# Binding a helix and strand edge of D,D-heptose 1,7-bisphosphate phosphatase

An exposed helical aspartate marked this site on the target, bacterial D,D-heptose 1,7-bisphosphate phosphatase. Arginine and tyrosine side chains from an 84-residue minibinder converged on it, while neighboring binder residues lay along a target strand and faced a glutamate-bearing helix.

Target sequence: MFPASSQDQAAPRPAVFIDRDGTLNVEVGYLHRPEDVVLVPGAAQALARLNALGIPVVVVTNQSGIGKGRYGWDEFHAVMDRIAELLAPHGARMDAIYAAPHHERGQGDYAHPDHPDRKPNPGMLIRAAEEHGLDLARSWMVGDKALDLEAGRNAGCRSALVRTGYGSQVDGALADLVAADLPEAVDRILAGGLR

Starting binder: MLEGLFEIRDIGNVYYVRFRINDPEFTEEEYKEMLKIVEKESGKDRRELKRVLRIIYRAYSTGRPGAAYLPVDPSIAEKLKKLQ

Folding the sequences together gives this model.
């Protein structure tokens, strides 16, 4: 068990959790090549706004392609490096990244019928809150899939559905807000205040 | 002593600590040794270094690629390099 940094008297902060594929970057299915990375238009600027306000931006992504052996951690890291490269000219950064490789049909240690970190389970969000001093009840989970919204609710967050990626196929009633894309979701989250 | 446990990546003037999820292990004994070294720092740098080391240790000890990319200030990046 890690000693909690909250014992240093720092108050927990609200954060914005975001899905990667279909939310931060354009959905291409089993993205594993950095040359295939395309950011959602305006996403870098949206992250820069959150960064400038001191609001932690946490990427939480299911990566069953790793667990199933379609690509490895080296490819995942190359993609994340490319995302960081595309963010940098806008003064934007990711504050933390969590990836869940597990799947019931995964290989070896990744075989798991319902791993706590695999969305819609909230494990990645809960771990991020412990590690970064985050107030989940005041945080948002932004994603393009029903499982993103469910992971947010299971963690005690509010949820935002974006219509990029698979979001047009999701019932908007499942989310606390519905936006066209990540930039609009961020605009509306900030306009409502991070309470 | 702790070579290969993490990388410092400079991407667009943002320093990221990236974890190498490879063969090297990060034992509890090594973690405690690192904490002893970091305790010699003071103020915000000590707190930040302890936080970063805890996150790295947790990623290795649980076999989970937790915060694989963690931005840090340049001074913290330099001090982390010295621990390798």
């Amino acid at each position: 068990m890690f000693p909690a940094s909250s014992q240093d008297q720092a108050a927990p902060r609200p954060a914005v959790f975001i899905d990667r594929d279909g939310t931060l970057n354009v959905e291409v299915g089993y993205l594993h090549r950095p040359e295939d990375v395309v950011l959602v238009p305006g996403a870098a600027q949206a992250l820069a706004r959150l960064n400038a306000l001191g609001i932690p931006v946490v990427v939480v992504t299911n990566q069953s392609g790793i667990g199933k052996g379609r690509y490895g951690w080296d490819e995942f890291h190359a993609v994340m490096d490319r995302i960081a490269e595309l963010l940098a000219p806008h003064g934007a950064r990711m504050d933390a990244i969590y990836a869940a490789p597990h799947h019931e049909r995964g290989q070896g240690d990744y075989a798991h019928p319902d791993h706590p970190d695999r969305k819609p389970n909230p494990g990645m969000l809960i771990r991020a809150a412990e590690e970064h001093g985050l107030d989940l009840a005041r945080s948002w989970m932004v994603g393009d899939k029903a499982l993103d919204l469910e992971a947010g609710r299971n963690a005690g967050c509010r949820s935002a559905l974006v219509r990029t990626g698979y979001g047009s196929q999701v019932d908007g009633a499942l989310a606390d807000l519905v936006a066209a894309d990540l930039p609009e979701a961020v605009d509306r989250i900030l306009a409502g205040g991070l309470r | 002593m702790l070579e290969g446990l993490f990388e410092i990546r400079d991407i667009g003037n943002v320093y990221y600590v990236r974890f190498r999820i490879n063969d090297p292990e990060f034992t509890e004994e090594e973690y405690k040794e690192m904490l002893k070294i970091v305790e010699k720092e003071s103020g915000k740098d000590r707190r930040e270094l302890k936080r970063v080391l805890r996150i790295i240790y947790r990623a290795y000890s649980t076999g989970r690629p937790g915060a694989a990319y963690l931005p840090v200030d340049p001074s913290i990046a330099e001090k982390l390099k010295k621990l390798q």

All structures and binding effects described here were predicted by computation, and none was measured in a laboratory. Each mutant was built on the running best, initially the starting binder, and compared with it.

## The binder's arginines and second helix

The first mutant changed Arg18 to Pro and Arg64 to Thr. Arg18, on the binder's second strand, had rested against target His77 and formed a salt bridge with that aspartate, Asp81. Loop residue Arg64 had paired with target Asp117, beside the like-charged Arg127. The modelled interaction got weaker. Both replacements only grazed the target, so the lost salt bridges or a proline in a strand could have been responsible.

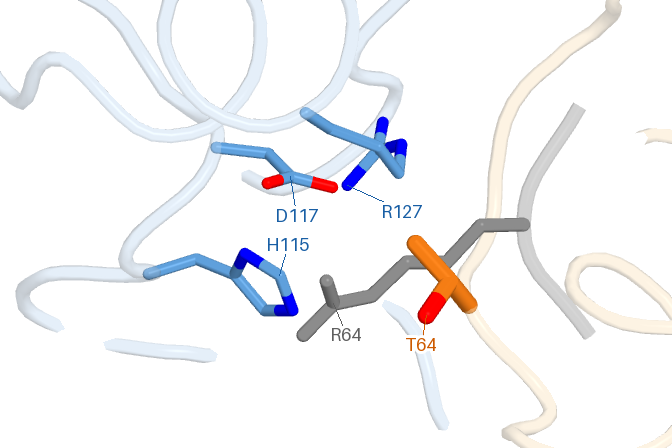
Arg64 to Thr near target Asp117 and Arg127, with the old side chain gray, the new one orange and target residues blue. Here and below, any dashes link polar atoms that lie close in one sampled model; the text goes by what most predictions agree on, which may be fewer bonds.

Arg47, on the binder's second helix, lay against target Asp8. Changing Arg47 to Trp gave a poorer predicted binder. The indole met target Ser5 instead, perhaps a poor exchange for a positive charge near an acid.

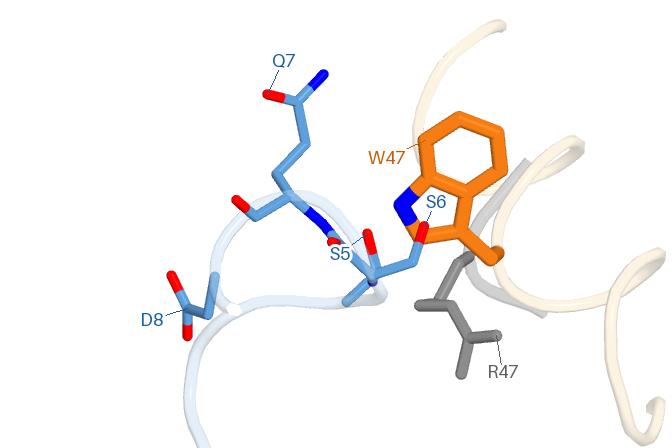
Arg47 to Trp beside target Ser5 through Asp8.

Next came Arg58 to Tyr with Pro65 to Leu. Helical Arg58 had formed salt bridges with target Glu130 and Glu131, and loop residue Pro65 had touched target Trp73. Predicted binding weakened. Tyr58 scarcely reached Glu131, and Leu65 lay against target Tyr110. Lost charge pairing was a plausible cause, though the loop change may have contributed.

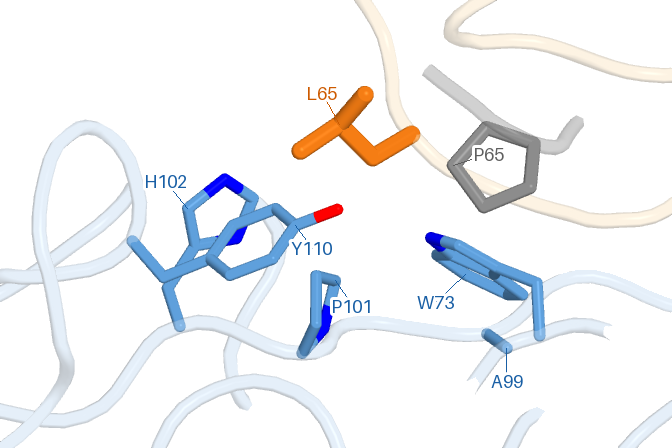
Pro65 to Leu near target Trp73, His102 and Tyr110.

Tyr57 to Leu altered a second-helix residue with no lasting target contact. The mutant was a poorer predicted binder. Leucine made no steady contact either, so the contacts left this unexplained.

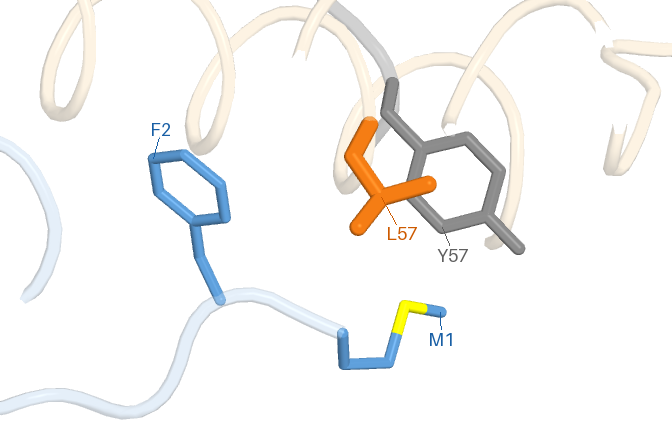
Tyr57 to Leu with target Met1 and Phe2.

Arg47 to Tyr again replaced the side chain beside target Asp8. The modelled interaction weakened. Tyrosine touched target Ala4, while binder Pro65 left target Trp73 and binder Ala68 lost its backbone hydrogen bond to target Ile97. Both aromatic substitutions suggested that a flexible cation suited this position better.

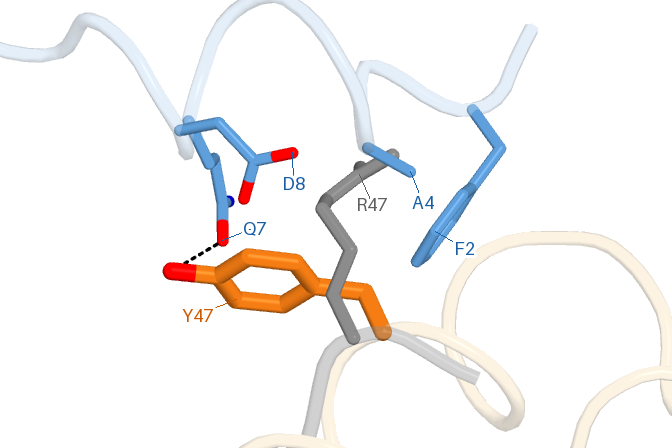
Arg47 to Tyr near target Ala4 and Asp8.

Arg58 to Tyr was then made alone, replacing the partner of target Glu130 and Glu131. This was a poorer predicted binder. It could not be placed reliably on the target, so blaming the missing charge remained an inference.

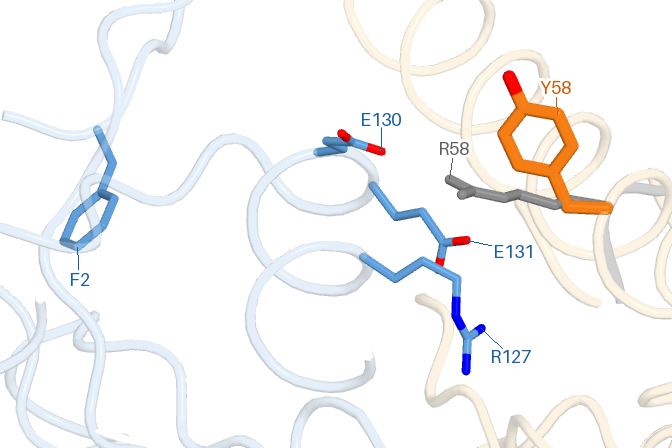
Arg58 to Tyr near target Arg127, Glu130 and Glu131.

## The strand edge and its surroundings

Pro65 to Lys was combined with Ala68 to Ile. Pro65 had touched target Trp73, and Ala68, on the third strand, had shared a backbone hydrogen bond with target Ile97. The modelled interaction got stronger, making this the running best. The binder shifted: Ile68 made a backbone hydrogen bond to target His77, binder Ala67 moved from target Tyr98 to Trp73, and Lys65 had no steady partner. The new seating may have helped, but neither substitution could be credited alone.

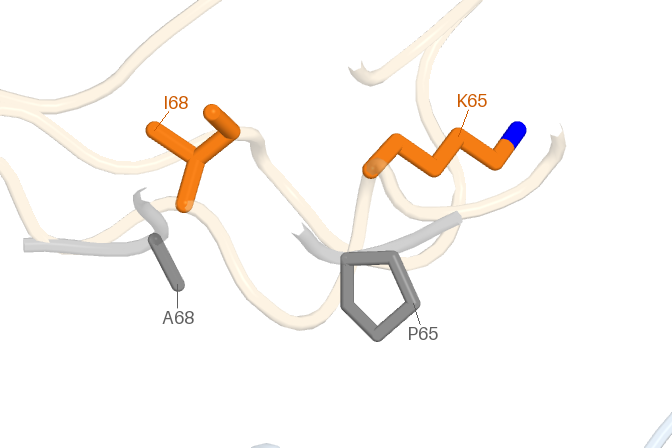
Pro65 to Lys and Ala68 to Ile, with the old binder laid onto the new pose.

Further along that strand, Pro71 lay against target Asp95 and Ile97. Pro71 to His gave a better predicted binder and was carried forward. Histidine hydrogen-bonded to target Arg93 and paired backbones with Asp95. Binder Tyr69 also paired backbones with Ile97, and binder Tyr16 bonded to the backbone of target Met94. Proline lacks an amide hydrogen, so replacing it probably let the strand pairing extend.

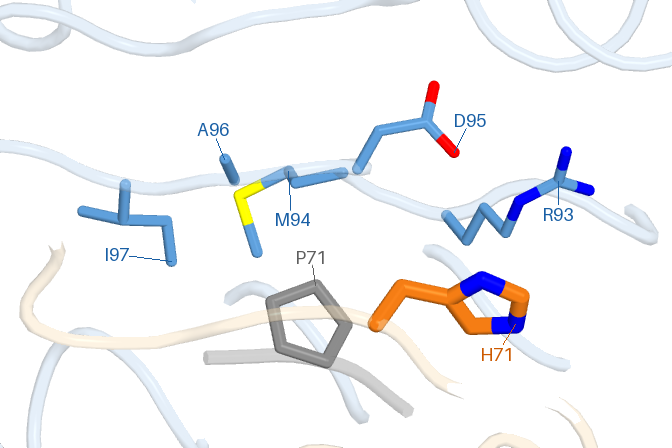
Pro71 to His alongside target Arg93 through Ile97.

Tyr16 to Ile came with Asn22 to Ile. Besides its Met94 bond, second-strand Tyr16 had covered target Ala84, while loop residue Asn22 had brushed target Trp73 and Tyr110. The modelled interaction got much weaker. Ile16 hardly reached Ala84, and Ile22 had no steady contact. Losing tyrosine's reach and hydroxyl seemed the likelier cause, although it was not isolated.

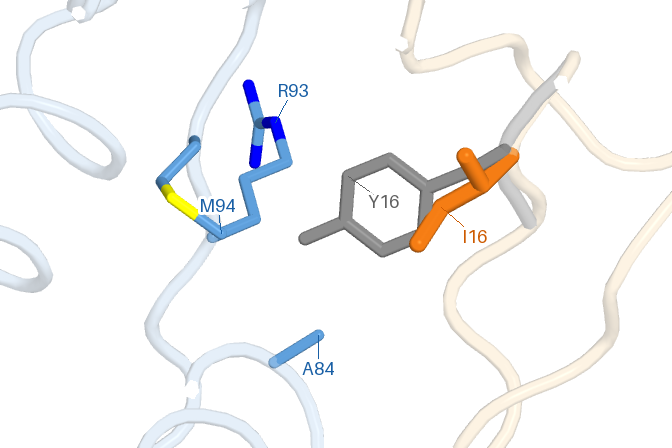
Tyr16 to Ile near target Ala84, Arg93 and Met94.

Another mutant joined Asn22 to His, at that lightly touching loop position, with Arg51 to Asn. Helical Arg51 had hydrogen-bonded to target His132 and the Glu131 backbone. Predicted binding was about the same, and neither substitution was kept. His22 found no steady partner, but Asn51 preserved the bond to Glu131, which may have sufficed.

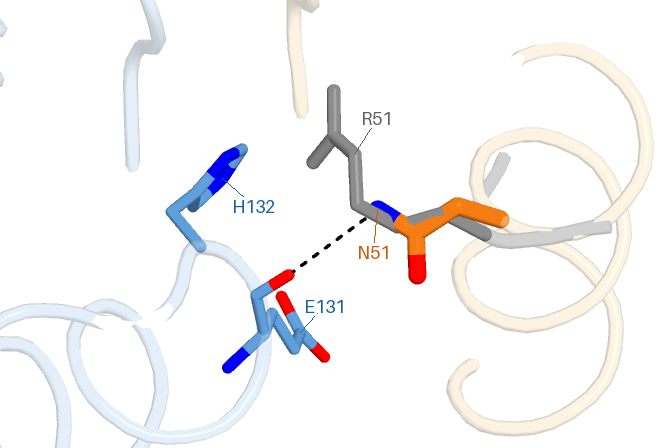
Arg51 to Asn beside target Glu131 and His132.

Lys44 to Glu was paired with Ile68 to Gln. Helical Lys44 had no steady target contact, while Ile68 by now touched target Trp73 and Phe76 and paired backbones with Ile97. The mutant was a better predicted binder and became the running best. Gln68 lay against target Tyr98 and hydrogen-bonded to Glu131, while Glu44 stayed unengaged. Binder Arg20 also settled against target Trp73 and His77, and binder Lys65 against target His102. Glutamine's polar tip may have suited the nearby acid, though an effect of Glu44 could not be excluded.

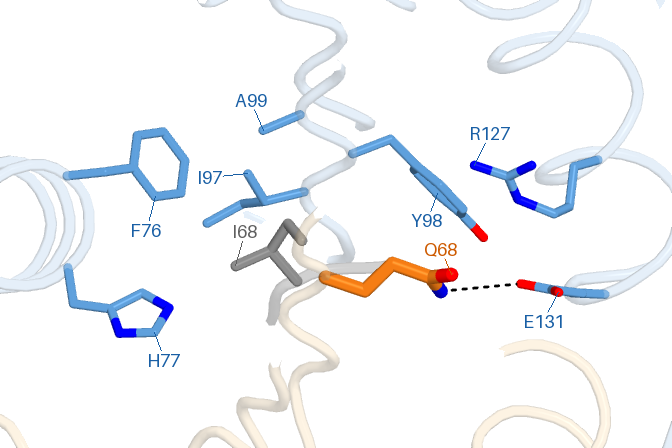
Ile68 to Gln among target Phe76, Ile97, Tyr98 and Glu131.

## The sheet facing the Asp81 helix

Arg20 to Leu replaced a second-strand residue that touched target Trp73 and His77 and formed a salt bridge with Asp74. The modelled interaction was essentially unchanged, and Arg20 stayed. Leucine kept only the Trp73 contact, suggesting that this salt bridge added little.

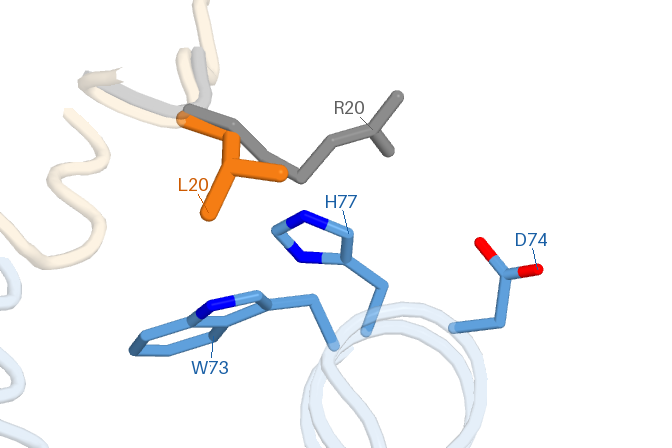
Arg20 to Leu near target Trp73, Asp74 and His77.

Gly12 to Lys added a side chain where a binder loop skimmed target Ala88. A poorer predicted binder resulted. Lysine reached target Ala88 and Pro89, but binder Arg20 and Lys65 lost their recently gained packing. The loop may have needed glycine's backbone freedom.

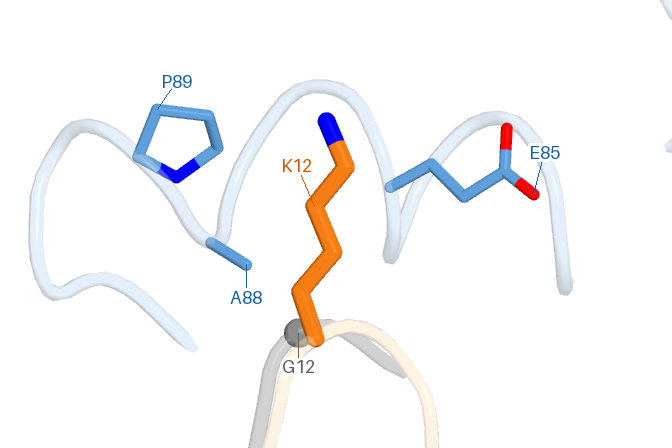
Gly12 to Lys near target Glu85, Ala88 and Pro89.

Ile11 to Pro accompanied Ile21 to Pro. First-strand Ile11 had covered target Asp81, Ala84 and Glu85, whereas loop residue Ile21 had no steady partner. Predicted binding got weaker. Pro11 lost Asp81, Pro21 met target Trp73 and His77 in place of binder Arg20, and the binder shifted. Either proline could have distorted the backbone.

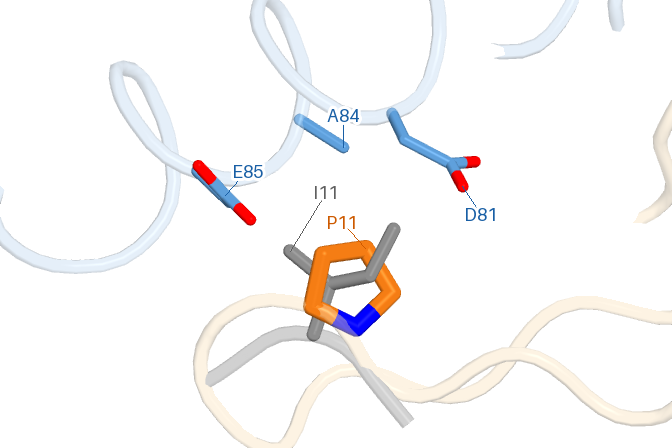
Ile11 to Pro beside target Asp81, Ala84 and Glu85.

Arg18 to Val was made with Leu70 to Phe. Arg18 had engaged target His77 and Asp81, and third-strand Leu70 had grazed target Asp95 and His132. This was a poorer predicted binder. Phe70 nestled against target Ala96 and His132, but Val18 lost the salt bridge, and binder Ala67 lost its backbone bond to target Ala99. Both mutants at position 18 pointed to the Asp81 pairing, though neither isolated it.

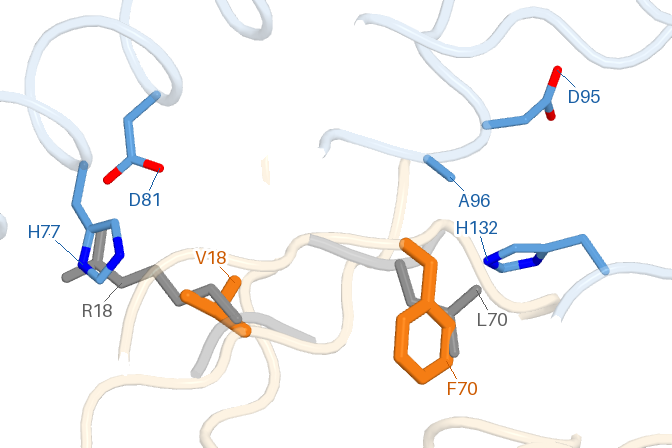
Leu70 to Phe and Arg18 to Val with target His77, Asp81, Ala96 and His132.

Tyr16 to Leu and His71 to Tyr changed the partner of target Ala84 and Met94 and that of target Arg93 and Asp95, respectively. The modelled interaction became far weaker. No dependable binding arrangement emerged, so new contacts could not be read. Disrupted hydrogen bonding around target Arg93 and Met94 was one possible reason.

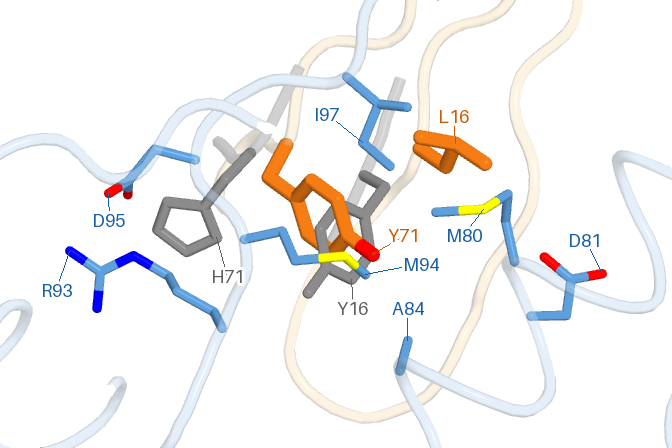
His71 to Tyr and Tyr16 to Leu near target Ala84, Arg93, Met94 and Asp95.

## The whole interface

The overall best carried Lys44 to Glu, Pro65 to Lys, Ala68 to Gln (by way of Ile) and Pro71 to His. It was a far better predicted binder than the start, with a confidently modelled interface.

Final binder: MLEGLFEIRDIGNVYYVRFRINDPEFTEEEYKEMLKIVEKESGEDRRELKRVLRIIYRAYSTGRKGAQYLHVDPSIAEKLKKLQ

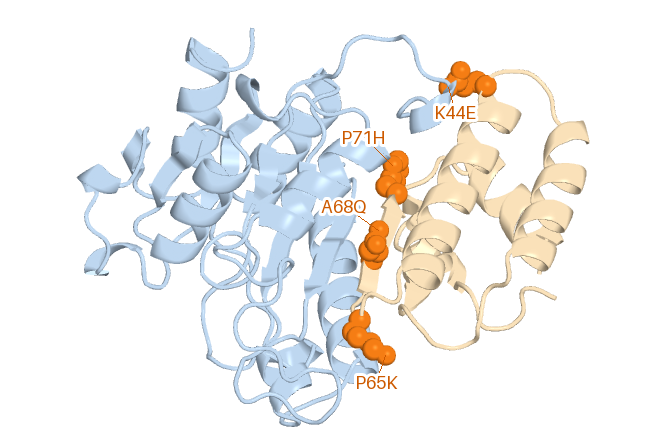
The final complex, with the target pale blue, the binder pale orange and side chains differing from the start as orange spheres.

The predictions favored a binder strand whose Ala67, Tyr69 and His71 paired backbones with target Ala99, Ile97 and Asp95, with polar Gln68 reaching target Glu131. Against the Asp81 helix, the favored binder placed hydrophobic Ile11 and the hydrogen-bonding rings of Tyr16 and Tyr69. Its positive side chains met target acids: Arg9 and Arg18 at Asp81, Arg58 at Glu130 and Glu131, Arg64 at Asp117, and Lys65 at Asp109.

Binder positions 20 and 51 appeared more tolerant. The predictions disfavored aromatics at 47 and 58, leucine at 57, lysine at 12, and mutants that put proline in a strand. They also favored keeping Tyr16, since both of the largest predicted losses included its replacement by an aliphatic residue, each time alongside another substitution.